# Recognizing the exposed sheet and loops of MoaD

A protein surface that mixes nonpolar side chains with charged groups and exposed backbone poses a double problem. A binder must fit closely enough to displace water, yet compensate any polar group that it strips of solvent. The target here, the bacterial molybdenum cofactor biosynthesis protein MoaD, presented such a surface to a helical minibinder of 80 residues.

Target sequence: MIKVKLFATFREGRQKEVIFNYFEGINGRYILDKLDIKEEDIAIYLVNGLDGKIDNPLNDGDTISLFPPVGGG

Starting binder sequence: SEKEEEALAERMIRLLKRMLKAYEEEAKVEKDPHEVKALVNFAESVLEFWDETRRPKQALRLIKIFMNAASEYEARKAAQ

Folding the sequences together gives this model.
Amino acid sequence: MIKVKLFATFREGRQKEVIFNYFEGINGRYILDKLDIKEEDIAIYLVNGLDGKIDNPLNDGDTISLFPPVGGG
Amino acid sequence: SEKEEEALAERMIRLLKRMLKAYEEEAKVEKDPHEVKALVNFAESVLEFWDETRRPKQALRLIKIFMNAASEYEARKAAQ
Repeated sequence: MIKVKLFATFREGRQKEVIFNYFEGINGRYILDKLDIKEEDIAIYLVNGLDGKIDNPLNDGDTISLFPPVGGG
Repeated sequence: SEKEEEALAERMIRLLKRMLKAYEEEAKVEKDPHEVKALVNFAESVLEFWDETRRPKQALRLIKIFMNAASEYEARKAAQ
């Protein structure tokens, strides 16, 4: 499972945390498309509390944290 | 060093908490509070992130984003 934590205005109209089923090759870009979040609306993208790359594959059990700009997202 | 970074993050988190309280009070009296409420919402999320992770570098980056937005808000308000 991949856990996605949404912060600040990303929570408007969404749950604070969204769970995705893991599959080989899953990455942040797949997750953003499913959540209808544009890459340009992300201020900080974190994998397990550390800076990540949206196009890098994730590992099973990873936690993603998404922050928008203040007031945005 | 890592220890210095953690100490700085803790000091900046204390500053963030003070600014959050000040902006919460401002939101109560501001005619159009949506911008200041966005600052409050963001600050609350940074505090939640810090409490859960204790990641100093990432917390400091989030605080810098908040500080930049707060500065822009203050400038826009002063120009009105």

The site took in the target's strand residues F7, I44, L46 and F67, its loop residues A8, G49, L50, P69 and V70, and its charged K5, R11 and D51. The binder faced them with helix 2, helix 3 and the connecting loop. All structures and effects described here came from prediction, and none was confirmed by experiment. Every mutation was made in the binder, on the best design so far.

## The connecting loop and helix 3

The first design was R55Q/R61M. The binder's loop residue R55 had lain against target G49 and L50 and hydrogen-bonded to the N48 backbone, while R61 in helix 3 had touched target I44 and formed a salt bridge with D51. Predicted affinity was lower than for the starting design. Q55 kept only G49, and M61 only I44, so the loss of either polar interaction may have mattered.

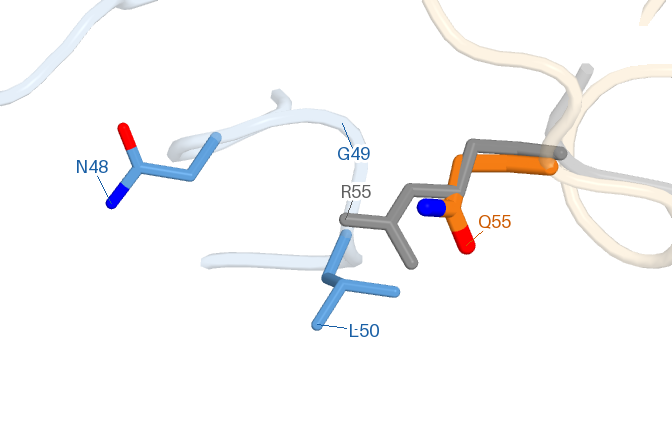
R55Q near target N48, G49 and L50, with the old side chain gray, the new one orange and target residues blue. Only one of the repeated predictions is pictured each time, with dashes for its possible hydrogen bonds; the description keeps to bonds found in a majority of the models.

Q58M/R61L changed helix 3, where Q58 had rested on target L46 and L50, and R61 had met I44 and D51. Computed binding went down sharply, and no reliable bound arrangement emerged. Added nonpolar character apparently could not stand in for the charge pair, although the two mutations were not separated.

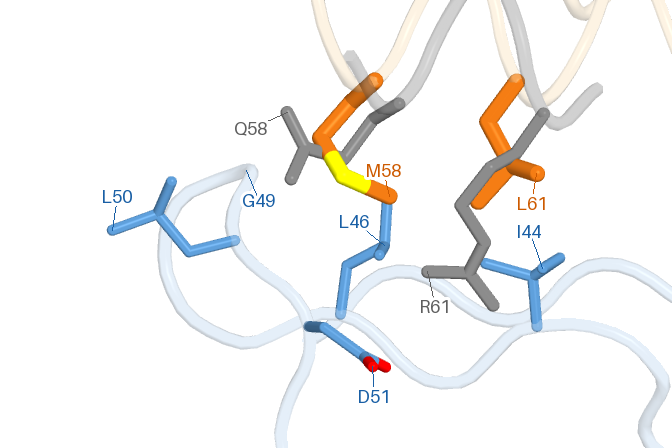
Q58M/R61L beside target I44, L46, G49, L50 and D51.

## Helix 2 and the neighboring contacts

In A38Y/V46K, both helix 2 positions had made only glancing contact, A38 with target V70 and G71, and V46 with target F67. Predicted affinity was much lower, and the binder could not be placed with confidence. Tyrosine may have been too bulky, or lysine may have brought an unpaired charge into nonpolar surroundings.

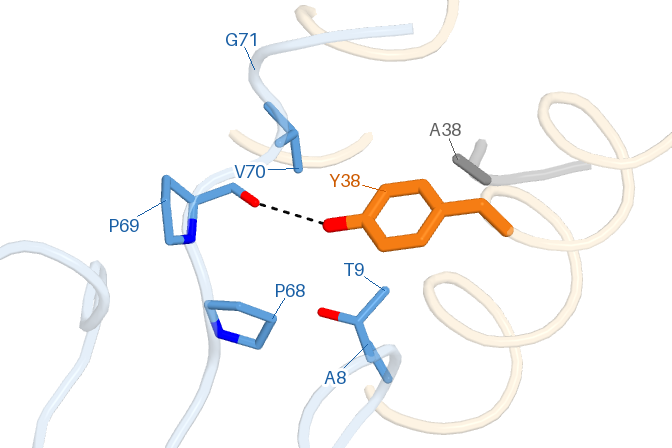
A38Y near target A8, T9 and P68 through G71.

Next came S45D/R55Q. S45 in helix 2 had nestled against target F7 and A8, hydrogen-bonding to the A8 backbone, and R55 had met the target's N48 to L50 loop. Computed binding fell steeply, leaving the geometry uncertain. Serine is small and can donate a hydrogen bond, whereas charged aspartate cannot and is costly to bury, which plausibly compounded any loss at position 55.

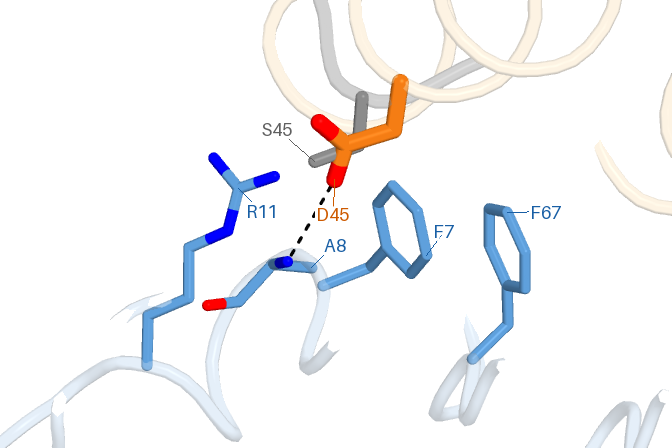
S45D beside target F7, A8, R11 and F67.

F42Y/R61K altered the helix 2 ring that had covered target F67, P69 and V70, along with the arginine at target I44 and D51. Predicted affinity was essentially unchanged, and the pair was not kept. Y42 touched target A8, P69 and V70 and hydrogen-bonded to the P68 backbone but left F67, while K61 held the salt bridge without touching I44. Gains and losses may have cancelled.

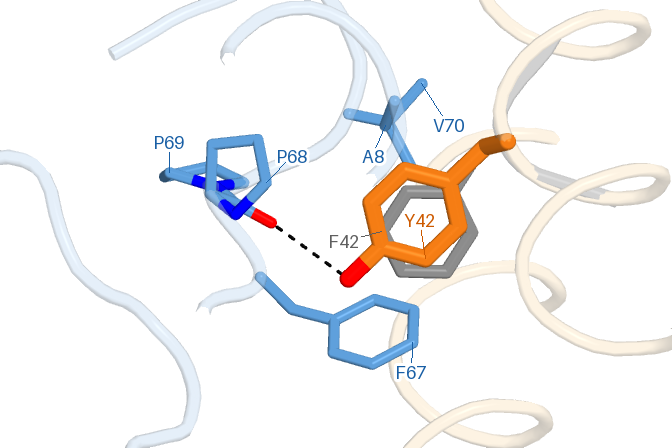
F42Y among target A8, F67, P68, P69 and V70.

R55H/L62I replaced the arginine on target N48, G49 and L50 and the helix 3 leucine on target I44 and F67. Computed binding went down. H55 reached only G49, and binder Q58 lost target L50, whereas I62 retained the leucine's partners. Thinner coverage of the target loop was a likely cause, though isoleucine's different branching could have contributed.

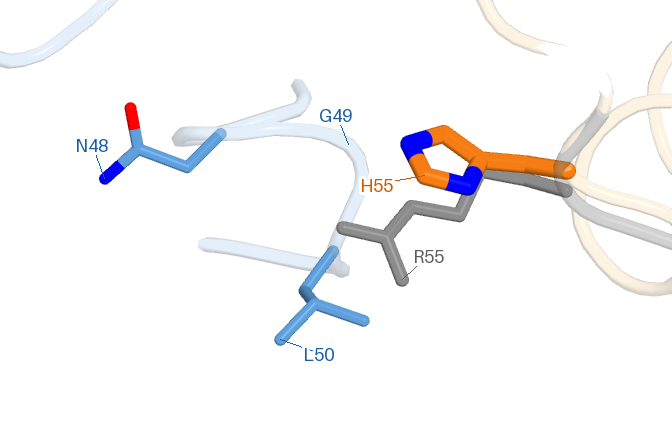
R55H next to target N48, G49 and L50.

N41D/F49W lay within helix 2, where N41 had touched target A8 and F49 had sat on target L46 and F67. Predicted affinity was much higher, and this became the best design so far. W49 kept both partners and extended to target F7 and G49. D41 stayed on A8, close to the like charge of target E12, and binder R55 lost its hydrogen bond to target N48. The broader indole ring probably covered the nonpolar sheet more fully, but this design alone could not assign the credit.

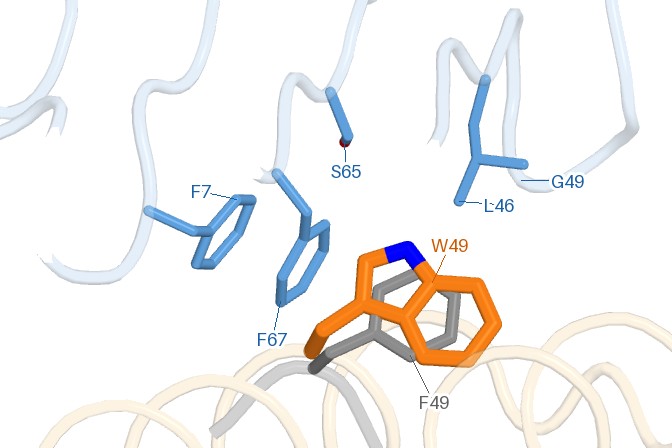
F49W over target F7, L46, G49, S65 and F67.

## The charged rim and the sheet within it

With D41 and W49 carried forward, L39V/E52P changed a helix 2 leucine that had touched target V70 and a glutamate that had paired with target K5. Computed binding dropped a long way, with no dependable model of the complex. Proline removed the charge and may have distorted the end of helix 2, while the shorter valine may have fallen short of V70.

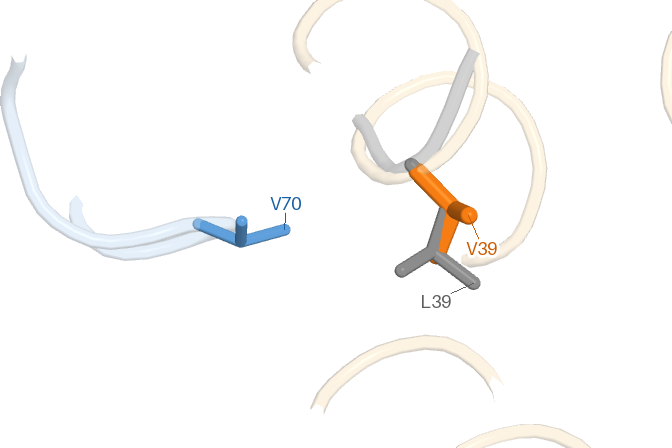
L39V beside target V70.

In E48K/A69D, helix 2 residue E48 had lain on target F7 and formed a salt bridge with R11, and A69 in helix 3 had touched target V70. Predicted affinity was far lower, and the binder's position was unresolved. Either change could have been responsible, since lysine would face a positive arginine and aspartate a nonpolar valine.

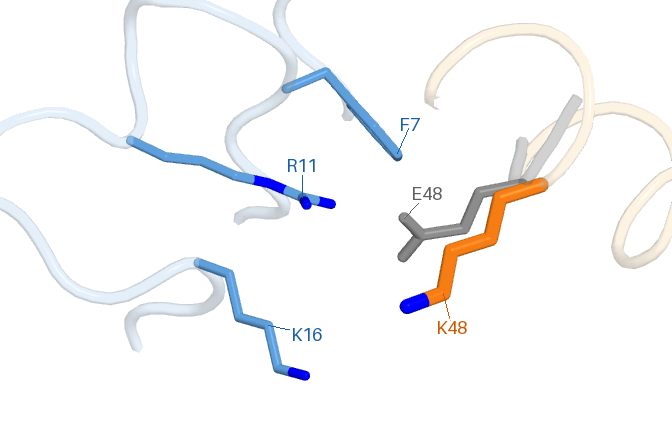
E48K near target F7, R11 and K16.

E52R/R55Q replaced the salt-bridge partner of target K5 and the loop arginine lying on target G49 and L50. The result was a large fall in computed binding. Q55 preserved both contacts, but R52 placed a positive charge near K5. Turning attraction into repulsion seemed the likelier explanation.

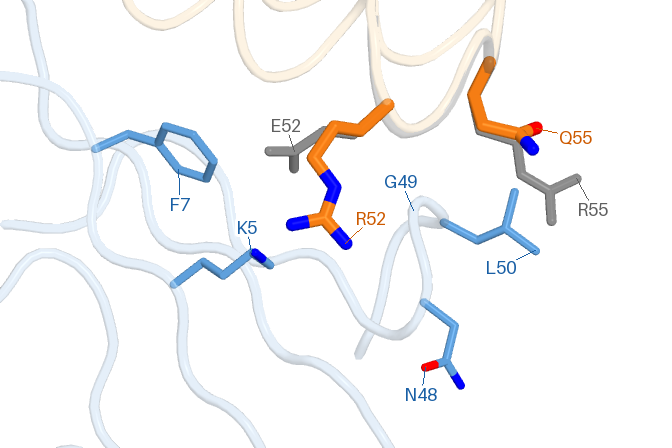
E52R/R55Q with target K5, F7, N48, G49 and L50.

W49I/Q58N changed the tryptophan spanning target F7, L46, G49 and F67, and the glutamine that touched target L46 and L50 and by now hydrogen-bonded to D51. Predicted affinity was much lower. I49 reached only F7 and F67, while N58 kept L46 and bonded to the G49 backbone instead of D51. Binder D41 also lost target A8, and binder F42 lost target F67, suggesting that the smaller side chains disturbed the seating of helix 2.

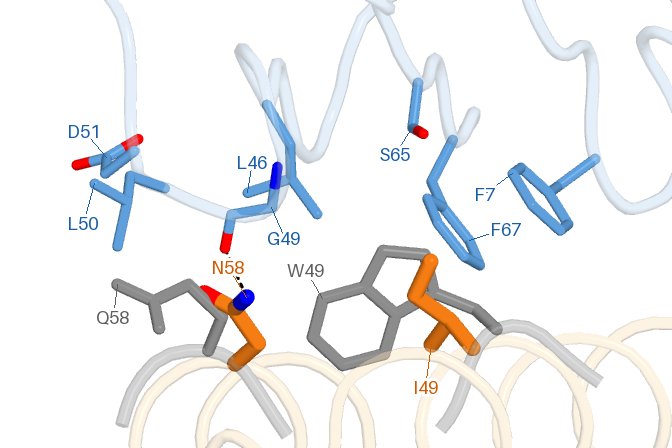
W49I/Q58N facing target F7, L46, G49, L50, D51 and F67.

E52H/R61I involved the glutamate paired with target K5 and the arginine that crossed target I44 to pair with D51. Computed binding went down greatly. H52 only grazed K5, and I61 touched I44 alone. Binder R55 regained its bond to target N48, but binder D41 and Q58 lost their respective links to target A8 and D51. The missing salt bridges probably dominated.

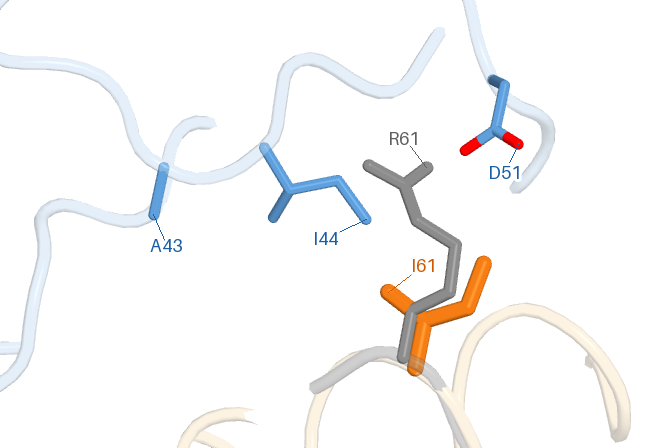
R61I beside target A43, I44 and D51.

K21R/R61K exchanged basic residues at two positions. K21 in helix 1 had made no persistent contact with the target, whereas R61 had engaged target I44 and D51. Predicted affinity was higher, and both mutations joined the best design so far. R21 likewise found no lasting partner, while K61 kept the salt bridge and lay against both I44 and D51. Lysine may have fitted more snugly, although it had brought no net gain alongside F42Y, and an indirect effect of R21 remained possible.

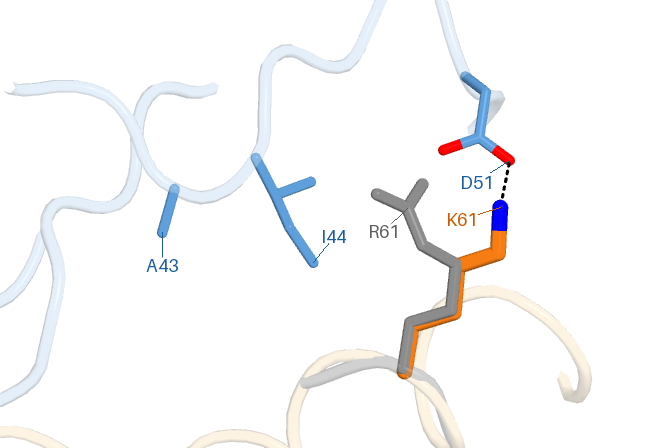
R61K beside target A43, I44 and D51.

On this new background, A38K/K61N replaced the alanine that skimmed target V70 and G71 and the lysine at target I44 and D51. Computed binding fell sharply. K38 made contact with G71, but N61 scarcely reached either former partner. A short, neutral amide was presumably a poor substitute for a long chain ending in a positive charge.

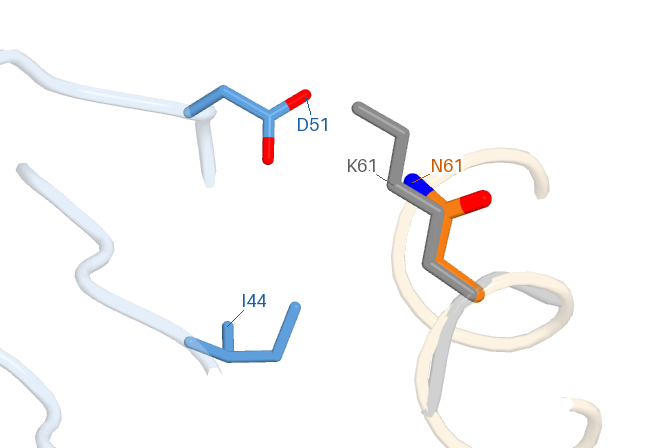
K61N near target I44 and D51.

In E52Y/K61T, the old glutamate had paired with target K5, and the old lysine with target D51 while touching I44. Predicted affinity was far lower. Y52 lay against K5 and T61 against I44, but neither salt bridge survived, and binder W49 lost target G49. Simple contact apparently did not replace complementary charge.

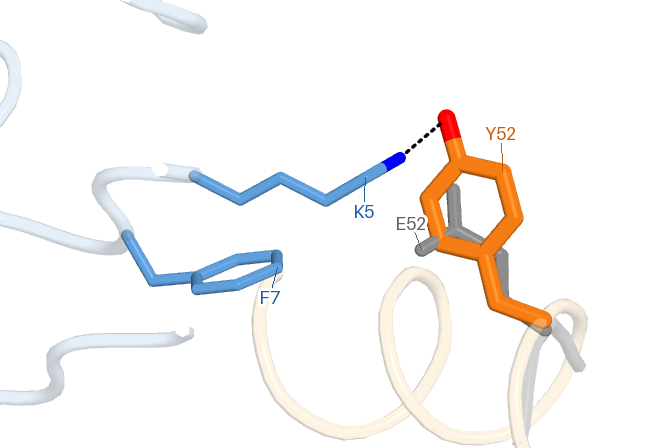
E52Y next to target K5 and F7.

## The flanking loops and the packing around target F67

D41N/L47I restored the original residue at position 41, where aspartate had touched target A8 and by this stage hydrogen-bonded to the T9 backbone. L47, also in helix 2, had no consistent target contact. Computed binding stayed about level, and the best design so far was retained. N41 kept A8 without the hydrogen bond, and I47 made no regular contact. Unless L47I masked a loss, aspartate contributed little, which pointed to W49 as the source of the earlier large gain.

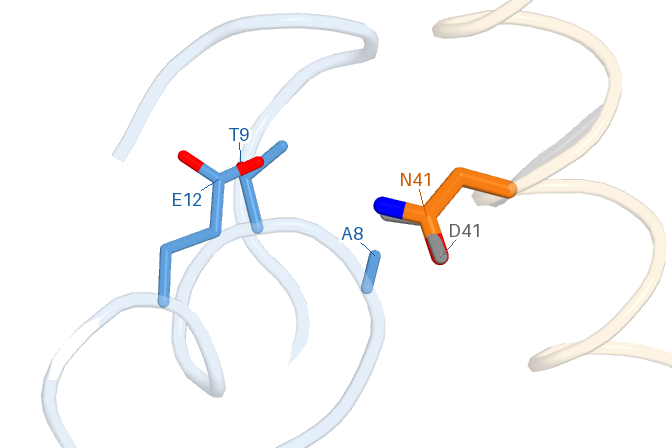
D41N near target A8, T9 and E12.

V46F/I65W enlarged V46 in helix 2, which had brushed target F67, and I65 in helix 3, which now only skirted target A43 and V70. Predicted affinity was much lower, and no trustworthy complex was obtained. Light contact need not mean spare room, and the rings may have crowded the interface or the binder's own helices.

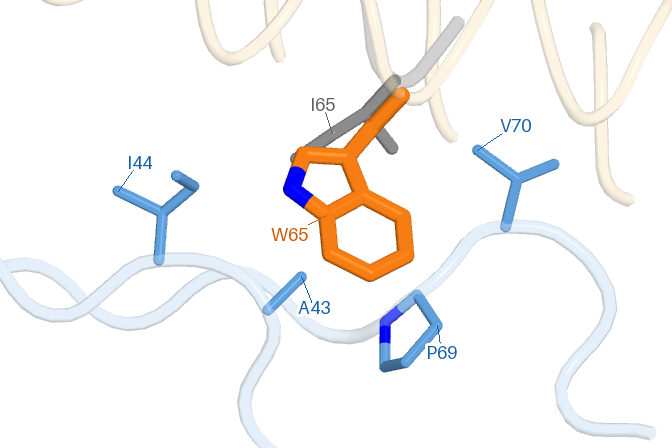
I65W among target A43, I44, P69 and V70.

R55E/L62V changed the arginine on target G49 and L50 and the leucine on target I44 and F67. Computed binding went down steeply. Both new residues kept those partners and binder I65 gained target A43, but binder W49 lost target G49 and binder Q58 lost its bond to target D51. These shifts did not clearly explain so large a fall. Looser packing by valine, or an added negative charge in the region of D51, may have contributed.

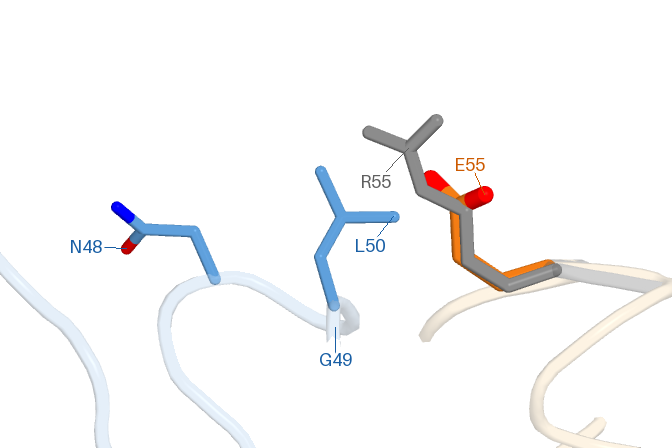
R55E beside target N48, G49 and L50.

E48Q/L62Y replaced the glutamate that lay on target F7 and paired with R11, together with the leucine over target I44 and F67. Predicted affinity was far lower, and the mode of binding became uncertain. Glutamine could not supply the negative charge, and tyrosine may have overfilled the leucine's space.

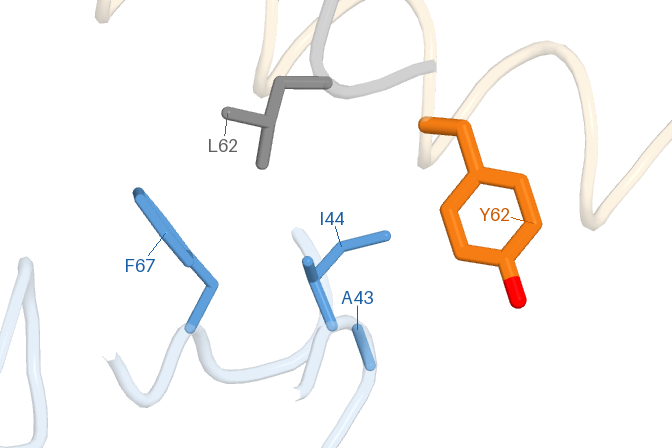
L62Y near target A43, I44 and F67.

## What this surface asks of a binder

The best design overall carried K21R/N41D/F49W/R61K. Its predicted affinity was much higher than that of the start, and its interface was modelled with confidence.

Final binder sequence: SEKEEEALAERMIRLLKRMLRAYEEEAKVEKDPHEVKALVDFAESVLEWWDETRRPKQALKLIKIFMNAASEYEARKAAQ

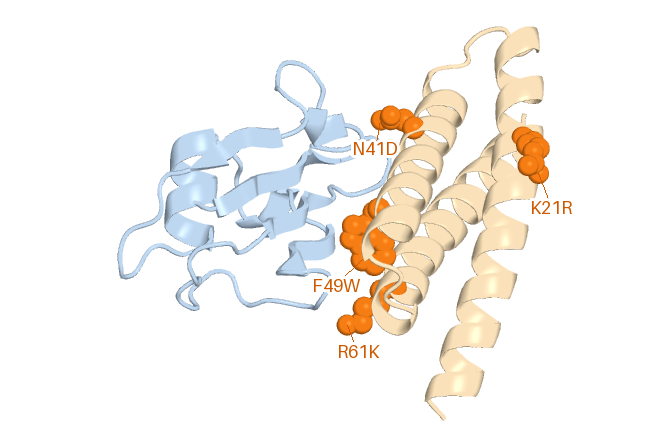
The whole final complex, with the target pale blue, the binder pale orange and the side chains that differ from the start as orange spheres.

The predictions favored a broad aromatic side chain at binder position 49, where tryptophan spanned target F7, L46, G49 and F67. Around it, they favored an aromatic ring at binder position 42 against target P69 and V70, and leucine at 62 over target I44 and F67. Binder L39 and A69 supplied nonpolar contact with target V70, the small S45 hydrogen-bonded to the backbone of target A8, and binder R55 and Q58 covered the target loop around L50.

At the rim, the predictions favored complementary charges on long side chains: glutamates at binder positions 48 and 52 for target R11 and K5, and lysine or arginine at 61 for target D51, with lysine in the best design. Every design that gave up one of these pairs had lower predicted affinity. Also disfavored were designs that put bulky rings at binder positions 38, 46, 62 or 65, new charges at 38, 45, 46 or 69, or proline at 52. Because mutations always came in pairs, these preferences remained inferences from the overall pattern, which favored a closely fitted nonpolar center bordered by matched charges.